# Fitting an antibody Fv to Psb28

An arginine sits on a strand of the photosystem II reaction center Psb28 protein, a charged residue between a valine and a pair of leucines. The starting antibody Fv covers this strand, its neighbours and part of a helix. All structures here are computed rather than measured, as is every verdict on whether a swap strengthens, weakens or preserves binding.

Target sequence: MATIEFSPGIPEVPTQVRLLKSKTGKRGSAIFRFEELKSDTQSILGMRMIDEEGELTTRNIKAKFLNGEFKALEVIYDMETEAEWERFLRFMERFSAANQMGMA

Starting Fv: VH: QVQLVQSGAEVKKPGASVKVSCKASGYTFFFNYMHWVRQAPGQGLEWMGYISLSHAMRKYHQNFKDRVTMTRDTSISTAYMELSRLRSDDTAVYYCAREGNGEILDDDFAYWGQGTTVTVSS VL: DIVMSQSPSSLSASVGDRVTITCKSSQSLYFDYFDVNFLAWYQQKPGKSPKLLIYWASNLQSGVPDRFSGSGSGTDFTLTISSLQPEDFATYYCQQDQDSYTFGQGTKLEIK

The predicted pose of the binder on its target:
């Protein structure tokens, strides 16, 4: 039961997730791209990643527009330790199991 | 270590379909994307699309979206690319390629299959 | 699509030469949050699969000799081979992986 939400109770599924991790360090980031949203973009203040272990949150959100029209929402989640990275990976595994079967 | 092994060469007639498989061994992280890239004889590399092995999220290049289907079977760690309504200009070597060394790091196409030659002739 | 243009299309060189190949993109590949450019370089020998050389414009892939280097930012990028070896005669491709993963048309490096 892993979900991503911008607005409480409205599940969202990214169109792409990119992971960037230092080859020699423990720092890394996930870049989520949402090309379609169920939530109202004007009310978005943060992203919540919710699973059985609790919540991971980020406010690093940037809307992308092309010719004045909404193109995508890009969300960045930073990780500075191996523990944060491992926690994020457990969320993503649960999220993928809960969502990708229905979306593909 | 990651190894990508593709199905064997195919000869097809125009109008038929081809389904190429790509089996990953050592593939332990499921957020990586399996990409498909083709190369016509004497030509450059052409990206066709990707599928995530874990959640089956797909993206197809617009030149192929009407004819290509990418699927996977996670139980045998295998991705598939099917191209329908074949034309003679679909004659090419088709590669699967994947990001990273089984880790989350997005290192572009670090691993490539050996290639599958598809020949379309009447 | 982001169009990738390589120059030159081909060149001839001798072992020991310094070789420079350029790649231009139709849109900036710079991602300011991480201070990286989403640009890769590949080497391909006849009958073989491509091999990743450089990622994020300037980072050397593990196992690639340090005579290979990448530079540039935004829309203009360069691959340099500082002292050409016999095994370096191949075709080289740039690729953007910001959107749609397009490749340059390739640069064939031949023995003089």
């Amino acid at each position: 039961m892993a979900t991503i939400e911008f607005s409480p109770g409205i599940p969202e599924v990214p169109t792409q997730v990119r992971l960037l991790k230092s080859k020699t360090g423990k720092r890394g980031s996930a870049i989520f791209r949402f090309e379609e949203l169920k939530s109202d973009t004007q009310s978005i203040l943060g992203m919540r990643m919710i699973d059985e272990e609790g919540e991971l949150t980020t406010r690093n959100i940037k809307a992308k527009f092309l010719n004045g029209e909404f193109k995508a929402l890009e969300v960045i989640y930073d990780m500075e330790t191996e523990a944060e990275w491992e926690r994020f990976l457990r969320f993503m595994e649960r999220f993928s199991a809960a969502n990708q079967m229905g979306m593909a | 270590q990651v190894q990508l092994v593709q199905s064997g060469a195919e000869v097809k007639k125009p109008g038929a379909s081809v389904k190429v498989s790509c089996k990953a061994s050592g593939y332990t992280f499921f957020f990586n994307y399996m990409h498909w890239v083709r190369q016509a004889p004497g030509q450059g590399l052409e990206w066709m699309g990707y599928i995530s092995l874990s959640h089956a999220m797909r993206k197809y290049h617009q030149n192929f979206k009407d004819r290509v289907t990418m699927t996977r079977d996670t139980s045998i760690s295998t991705a598939y690319m099917e191209l329908s309504r074949l034309r003679s200009d679909d004659t090419a070597v088709y590669y699967c390629a994947r990001e990273g060394n089984g880790e989350i790091l997005d290192d572009d196409f670090a691993y490539w299959g050996q290639g599958t030659t598809v020949t379309v002739s009447s | 699509d982001i169009v990738m243009s390589q120059s030159p299309s081909s060149l001839s060189a001798s072992v020991g030469d310094r070789v420079t190949i350029t790649c231009k993109s139709s849109q900036s590949l710079y991602f300011d949050y991480f201070d990286v450019n989403f640009l890769a370089w590949y080497q391909q020998k006849p009958g073989k699969s491509p091999k990743l050389l450089i990622y994020w414009a300037s980072n050397l892939q593990s196992g690639v000799p340090d005579r290979f280097s990448g530079s540039g930012s935004g829309t203009d990028f360069t691959l340099t081979i500082s002292s050409l070896q016999p095994e370096d005669f191949a075709t080289y491709y740039c690729q953007q992986d910001q959107d749609s993963y397009t490749f340059g048309q390739g640069t064939k490096l031949e023995i003089k």

Antibody residues carry a VH or VL prefix, and unprefixed residues belong to the target. Numbering is sequential along each chain. Each step is compared with the template, the best design so far.

## Step 1: VH I104V + VH D106Y

Problem: In CDR-H3, VH I104 rests against L19, W85 and L89, while VH D106 has no steady partner. What follows from shortening one and making the other aromatic?

Solution: Predicted affinity is about level, and the template stays. The variant cannot be placed reliably, so contacts offer no explanation.

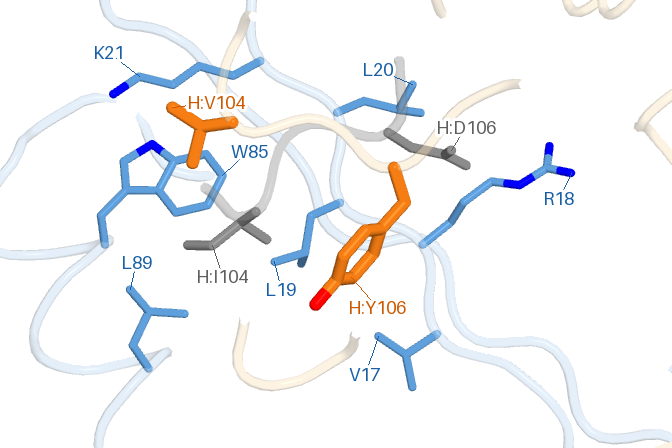
VH I104V + VH D106Y near R18, L19, W85 and L89, with old side chains gray, new ones orange and target residues blue. Each close-up shows one of several predicted models, with close polar atoms joined by dashes; a bond that most other predictions lack is treated as absent in the text.

## Step 2: VL Y33F + VL D97S

Problem: VL Y33 in CDR-L1 lies against I76 and hydrogen-bonds to N60 and D78. VL D97 in CDR-L3 bonds to R18 through its backbone. Do the hydroxyl and the charge matter?

Solution: The pair scores alongside the template and is dropped. Its pose is uncertain, but phenylalanine retains the ring and serine could retain a backbone bond, which may explain the tolerance.

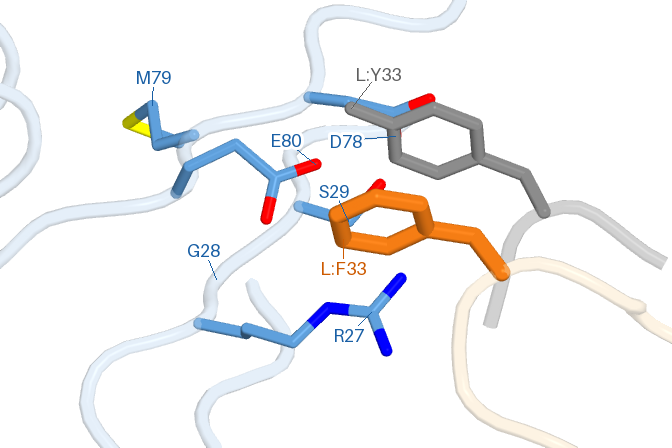
VL Y33F near R27, S29 and D78, with the old binder laid onto the new pose.

## Step 3: VH I104V

Problem: What happens when VH I104, against L19, W85 and L89, loses a carbon with no accompanying swap?

Solution: Predicted binding is essentially unchanged, and isoleucine stays. No dependable pose emerges, though the extra carbon appears dispensable.

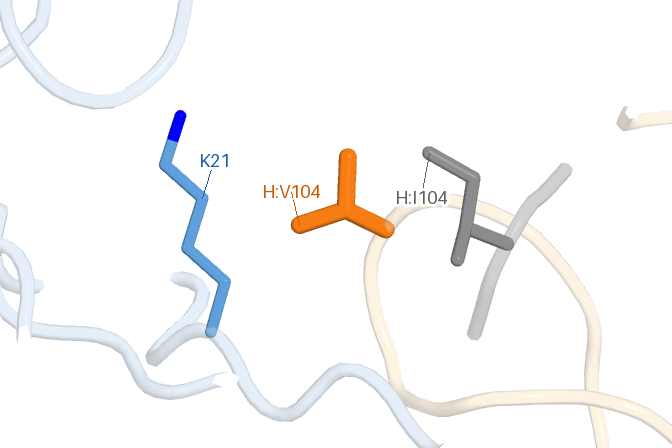
VH I104V near K21, with the old binder laid onto the new pose.

## Step 4: VL Y33M

Problem: Can a flexible methionine stand in for the VL Y33 ring beside N60, I76 and D78?

Solution: The variant is a poorer predicted binder and is discarded. Its placement is unresolved. Since phenylalanine is tolerated in step 2, albeit with a second swap, the ring probably matters more than the hydroxyl.

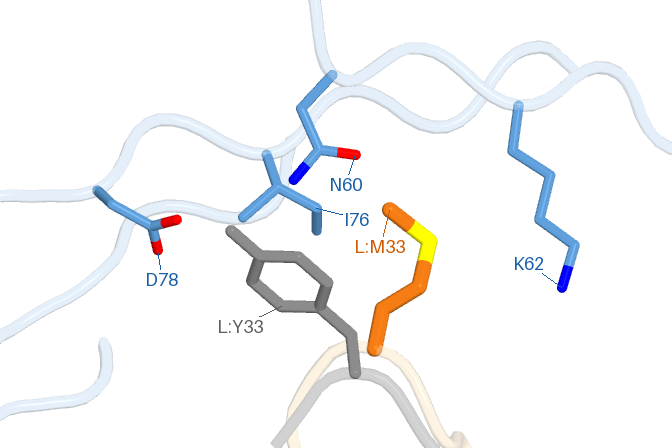
VL Y33M near N60, K62, I76 and D78.

## Step 5: VL Y55D

Problem: Framework residue VL Y55 leans on K23 and hydrogen-bonds to it. How does an acid fare opposite this lysine?

Solution: Predicted affinity hardly moves, so tyrosine remains. The pose is too uncertain to show whether a salt bridge forms.

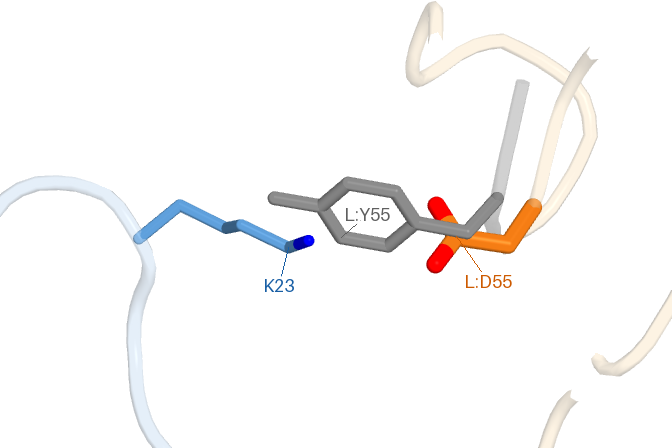
VL Y55D near K23.

## Step 6: VH F29L + VH I104W

Problem: VH F29 in CDR-H1 touches L19, as does VH I104, which also meets W85 and L89. What if the first shrinks and the second grows?

Solution: The pair scores about the same and is not kept. Leucine loses steady contact, while tryptophan keeps the old partners, reaches K21 and forms backbone-to-backbone hydrogen bonds with L20 and K21. Gain and loss may cancel, but neither swap is tested alone.

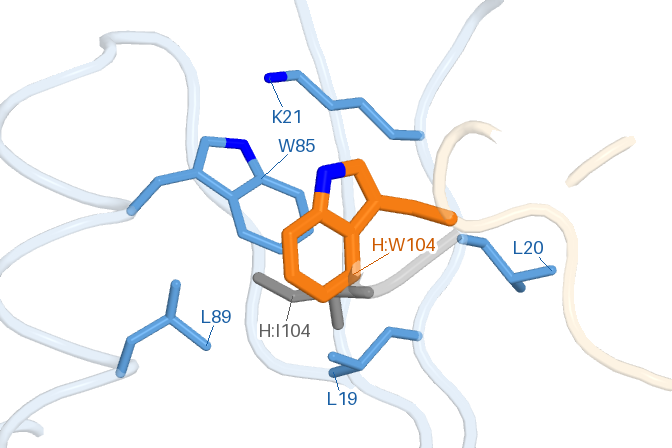
VH I104W near L19, L20, K21, W85 and L89.

## Step 7: VH L105Q

Problem: VH L105 in CDR-H3 sits against L20 and K21. Does a neutral, polar side chain suit this spot?

Solution: The variant is expected to bind about equally, and leucine stays. The Fv adopts a different pose, in which glutamine hydrogen-bonds to the L19 backbone, perhaps offsetting the lost packing.

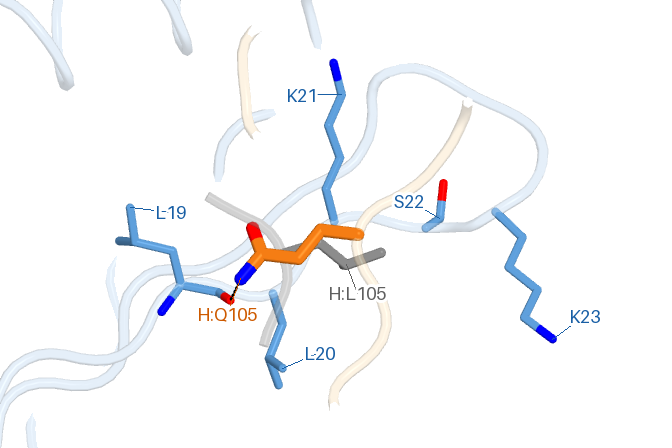
VH L105Q near L19, L20 and K21.

## Step 8: VL F34L

Problem: VL F34 in CDR-L1 covers L20, S29 and I31. What does a smaller hydrophobic residue do here?

Solution: Predicted affinity holds steady, and the template stands. Leucine keeps S29 and I31 but loses L20. The pose shifts, and new backbone hydrogen bonds from VH T28 to S96 and Q100 may compensate.

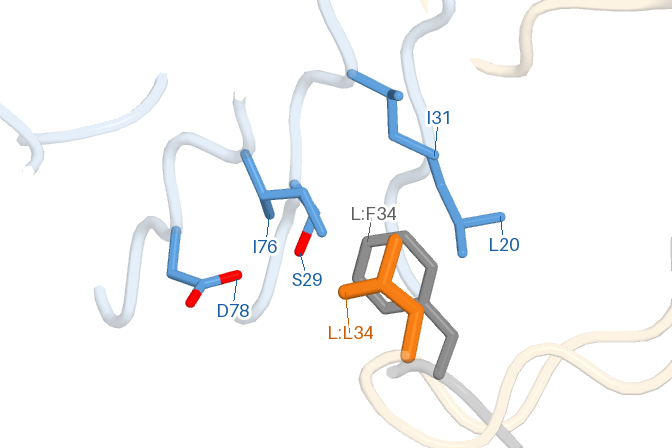
VL F34L near L20, S29 and I31.

## Step 9: VH S54K

Problem: VH S54 in CDR-H2 hydrogen-bonds to Q100 through its backbone. Does a long, positive side chain change matters?

Solution: The variant is a comparable predicted binder and is set aside. The bond survives a shift in pose, plausibly because it needs no particular side chain.

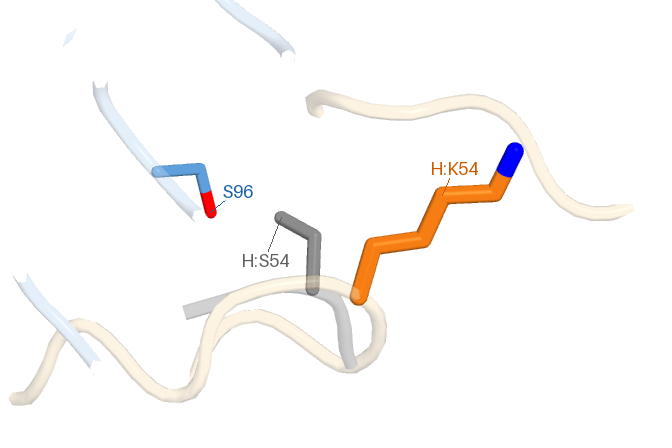
VH S54K near S96.

## Step 10: VH R58V

Problem: VH R58 in CDR-H2 only grazes A104, at the target's end. How does a compact valine compare?

Solution: It scores level with the template, which keeps arginine. Valine meets M103, but contacts elsewhere with P14, L19 and M92 are lost, suggesting an even trade.

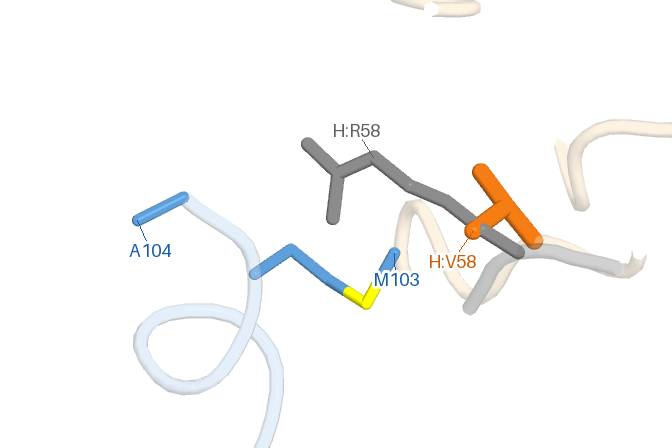
VH R58V near M103 and A104.

## Step 11: VH L105D

Problem: VH L105 touches both the greasy L20 and the positive K21. What does aspartate make of these neighbours?

Solution: Predicted affinity falls, and the swap is rejected. There is no trustworthy pose, but because glutamine is tolerated, the likely trouble is a short, charged group that is costly to strip of water, rather than polarity itself.

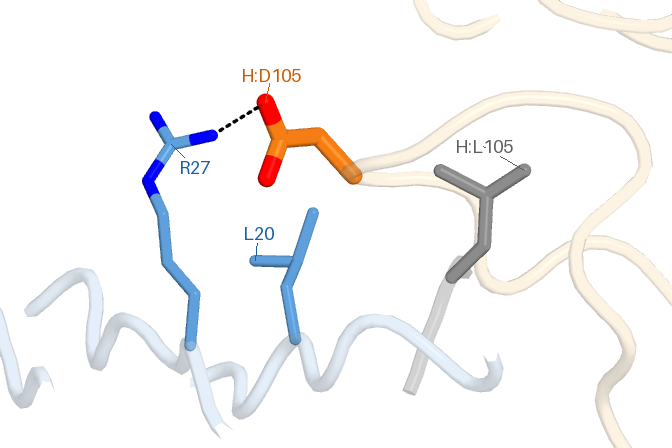
VH L105D near L20 and R27, with the old binder laid onto the new pose.

## Step 12: VL F34W

Problem: VL F34 lies over L20, S29 and I31. What happens with a larger ring system?

Solution: Predicted affinity rises, and this becomes the template. Tryptophan gives up I31 but spreads across L20, K21, S22, R27, G28 and S29, and hydrogen-bonds to S29. Its broad face and ring NH probably supply what neither phenylalanine nor leucine can. Meanwhile, VH I104 loses L19 and W85.

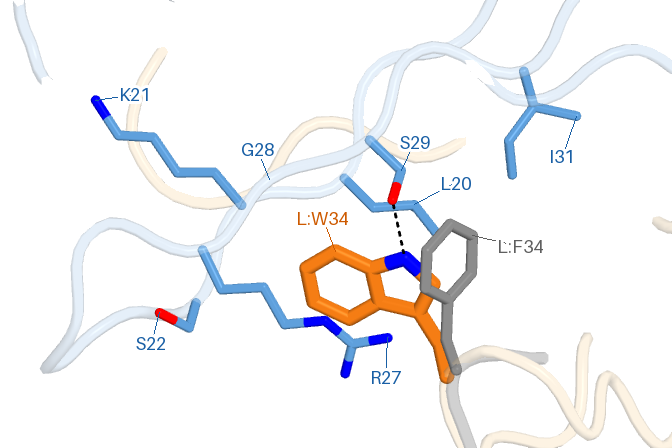
VL F34W near L20, K21, S22, R27, G28 and S29.

## Step 13: VH A56P

Problem: VH A56 in CDR-H2 makes no lasting contact with the target. What comes of a proline, which restricts the backbone?

Solution: The variant is a better predicted binder and is carried forward. The pose shifts, with proline settling against M103 and the helix residues F95, S96 and N99, and VH M57 gaining V17. The compact ring likely fits the helix surface and may also steady the loop.

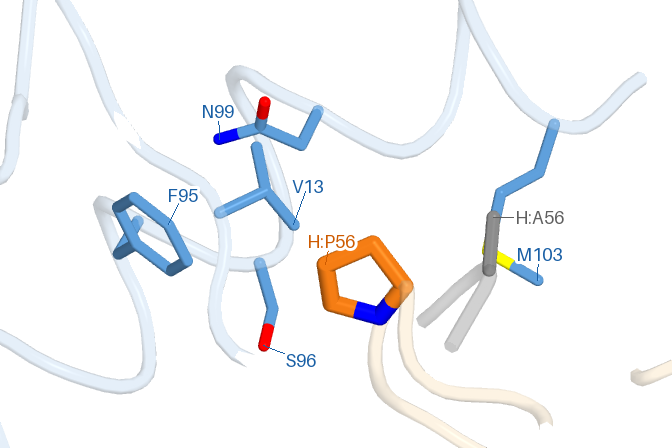
VH A56P near F95, S96, N99 and M103.

## Step 14: VH D106Y

Problem: In the present template, VH D106 just brushes L19. What does tyrosine do here on its own?

Solution: Predicted affinity is much the same, so aspartate stays. Tyrosine lies against R18 and L20 and hydrogen-bonds to R18, while VL F31 loses L20. One ring may simply replace another on that leucine.

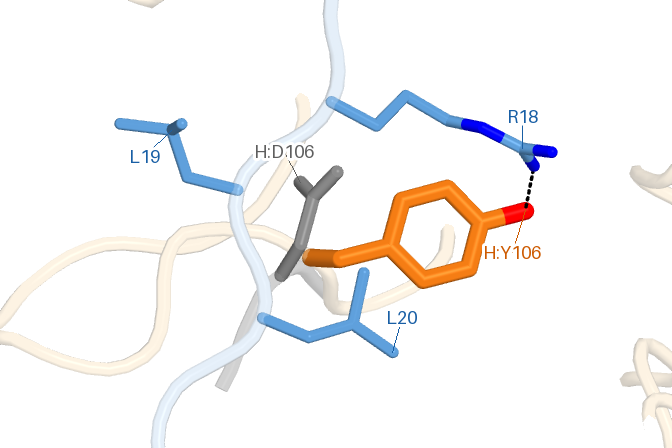
VH D106Y near R18, L19 and L20.

## Step 15: VH D106W

Problem: VH D106 still has only its glancing contact with L19. Does tryptophan behave differently from tyrosine?

Solution: It too scores near the template and is left out. It covers R18, L19 and L20, but VL F38 loses R18. Both aromatics seem to compete for surface that VL already covers.

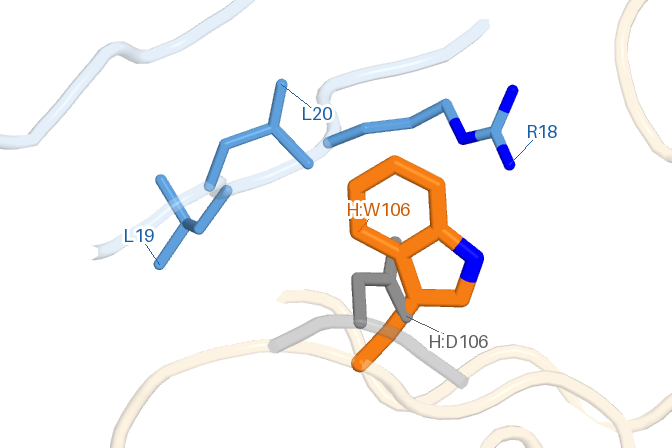
VH D106W near R18, L19 and L20.

## Step 16: VL F38W

Problem: VL F38 in CDR-L1 rests on R18. How does a bulkier aromatic fare there?

Solution: The variant is expected to be a stronger binder and becomes the template. Tryptophan keeps R18 and adds L20 and I31, probably helping by bridging neighbouring strands. Elsewhere, a salt bridge forms between VL D32 and K62, and one between VL D99 and K71 is lost.

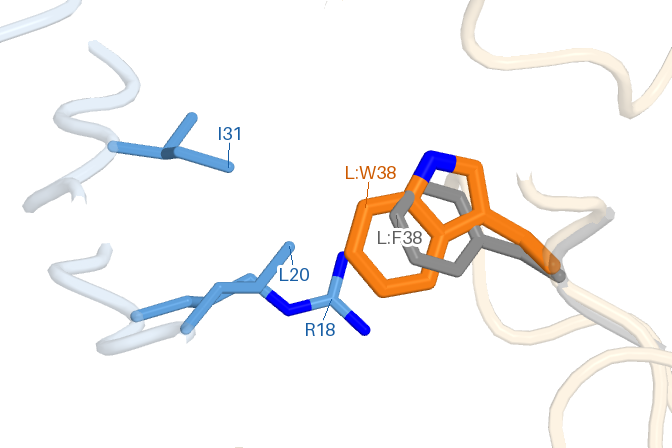
VL F38W near R18, L20 and I31.

## Step 17: VL Q98Y

Problem: VL Q98 in CDR-L3 skims R18 and R33. What does tyrosine do beside these arginines?

Solution: Predicted affinity is slightly higher, and the swap is kept. Tyrosine makes only faint contact with R18, R33, K64 and E74, which hardly explains the gain. The effect may be indirect, as VL D99 regains K71 and VL Y101 hydrogen-bonds to R18.

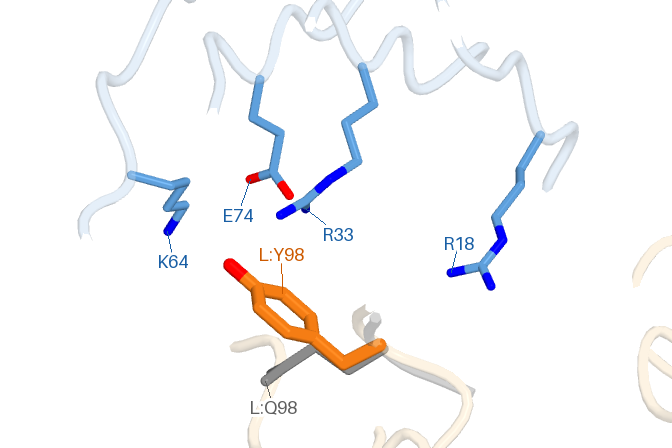
VL Q98Y near R18, R33, K64 and E74.

## Step 18: VH H55M + VL V36I

Problem: VH H55 in CDR-H2 touches S96 and hydrogen-bonds to it, while VL V36 in CDR-L1 has no steady partner. What if both become more hydrophobic?

Solution: The pair scores above the template and is adopted. Methionine trades S96 for M92, and isoleucine lightly touches L20. VH F29 gains L19, and VH F31 gains F88 and L89. Closer hydrophobic packing along the helix is a plausible reason, but neither swap can be credited alone.

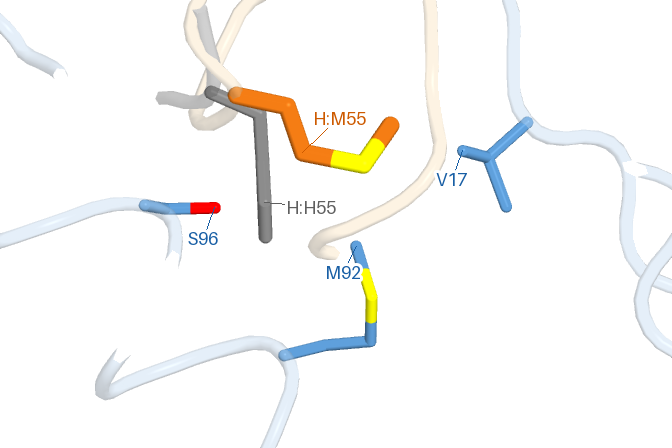
VH H55M near V17, M92 and S96.

## The resulting design

The best design carries VH H55M + VH A56P + VL F34W + VL V36I + VL F38W + VL Q98Y. It is a far better predicted binder than the starting Fv, and its interface is modelled with confidence.

Final Fv: VH: QVQLVQSGAEVKKPGASVKVSCKASGYTFFFNYMHWVRQAPGQGLEWMGYISLSMPMRKYHQNFKDRVTMTRDTSISTAYMELSRLRSDDTAVYYCAREGNGEILDDDFAYWGQGTTVTVSS VL: DIVMSQSPSSLSASVGDRVTITCKSSQSLYFDYWDINWLAWYQQKPGKSPKLLIYWASNLQSGVPDRFSGSGSGTDFTLTISSLQPEDFATYYCQQDYDSYTFGQGTKLEIK

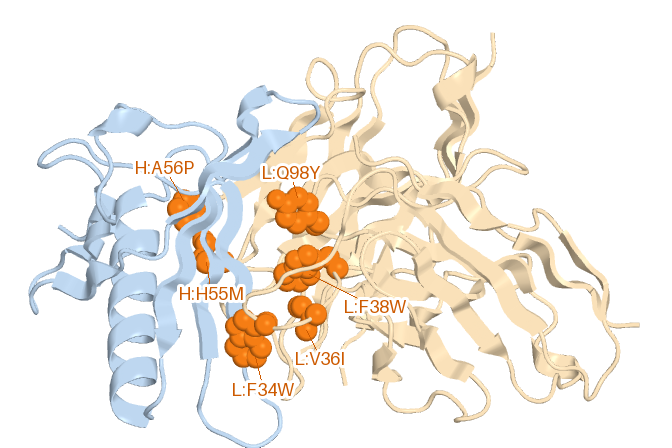
The whole final complex, with the target pale blue, the binder pale orange and side chains that differ from the start as orange spheres.

## What Psb28 wants from a binder

On the strands around R18, L20, S29 and I31, the predictions favor broad aromatics, with tryptophan at VL 34 and VL 38 supported by VL F31. They also appear to favor a ring at VL 33, beside I76 and D78, and slightly prefer tyrosine at VL 98.

Along the helix, they favor nonpolar side chains: proline at VH 56, the retained rings of VH F30 and VH F31, and methionine at VH 55, tested only together with isoleucine at VL 36.

Polar contacts complete the modelled interface. VH Y33 and VH Y50 hydrogen-bond to the backbone of V17 and T15, respectively. Salt bridges join VH D107 to R18, VH K59 to E35, VL D32 to K62, and VL D99 to R33 and K71.

The predictions disfavor methionine at VL 33 and aspartate at VH 105. They show no reward for bulk at VH 106, where a large ring seems only to displace its neighbours' contacts.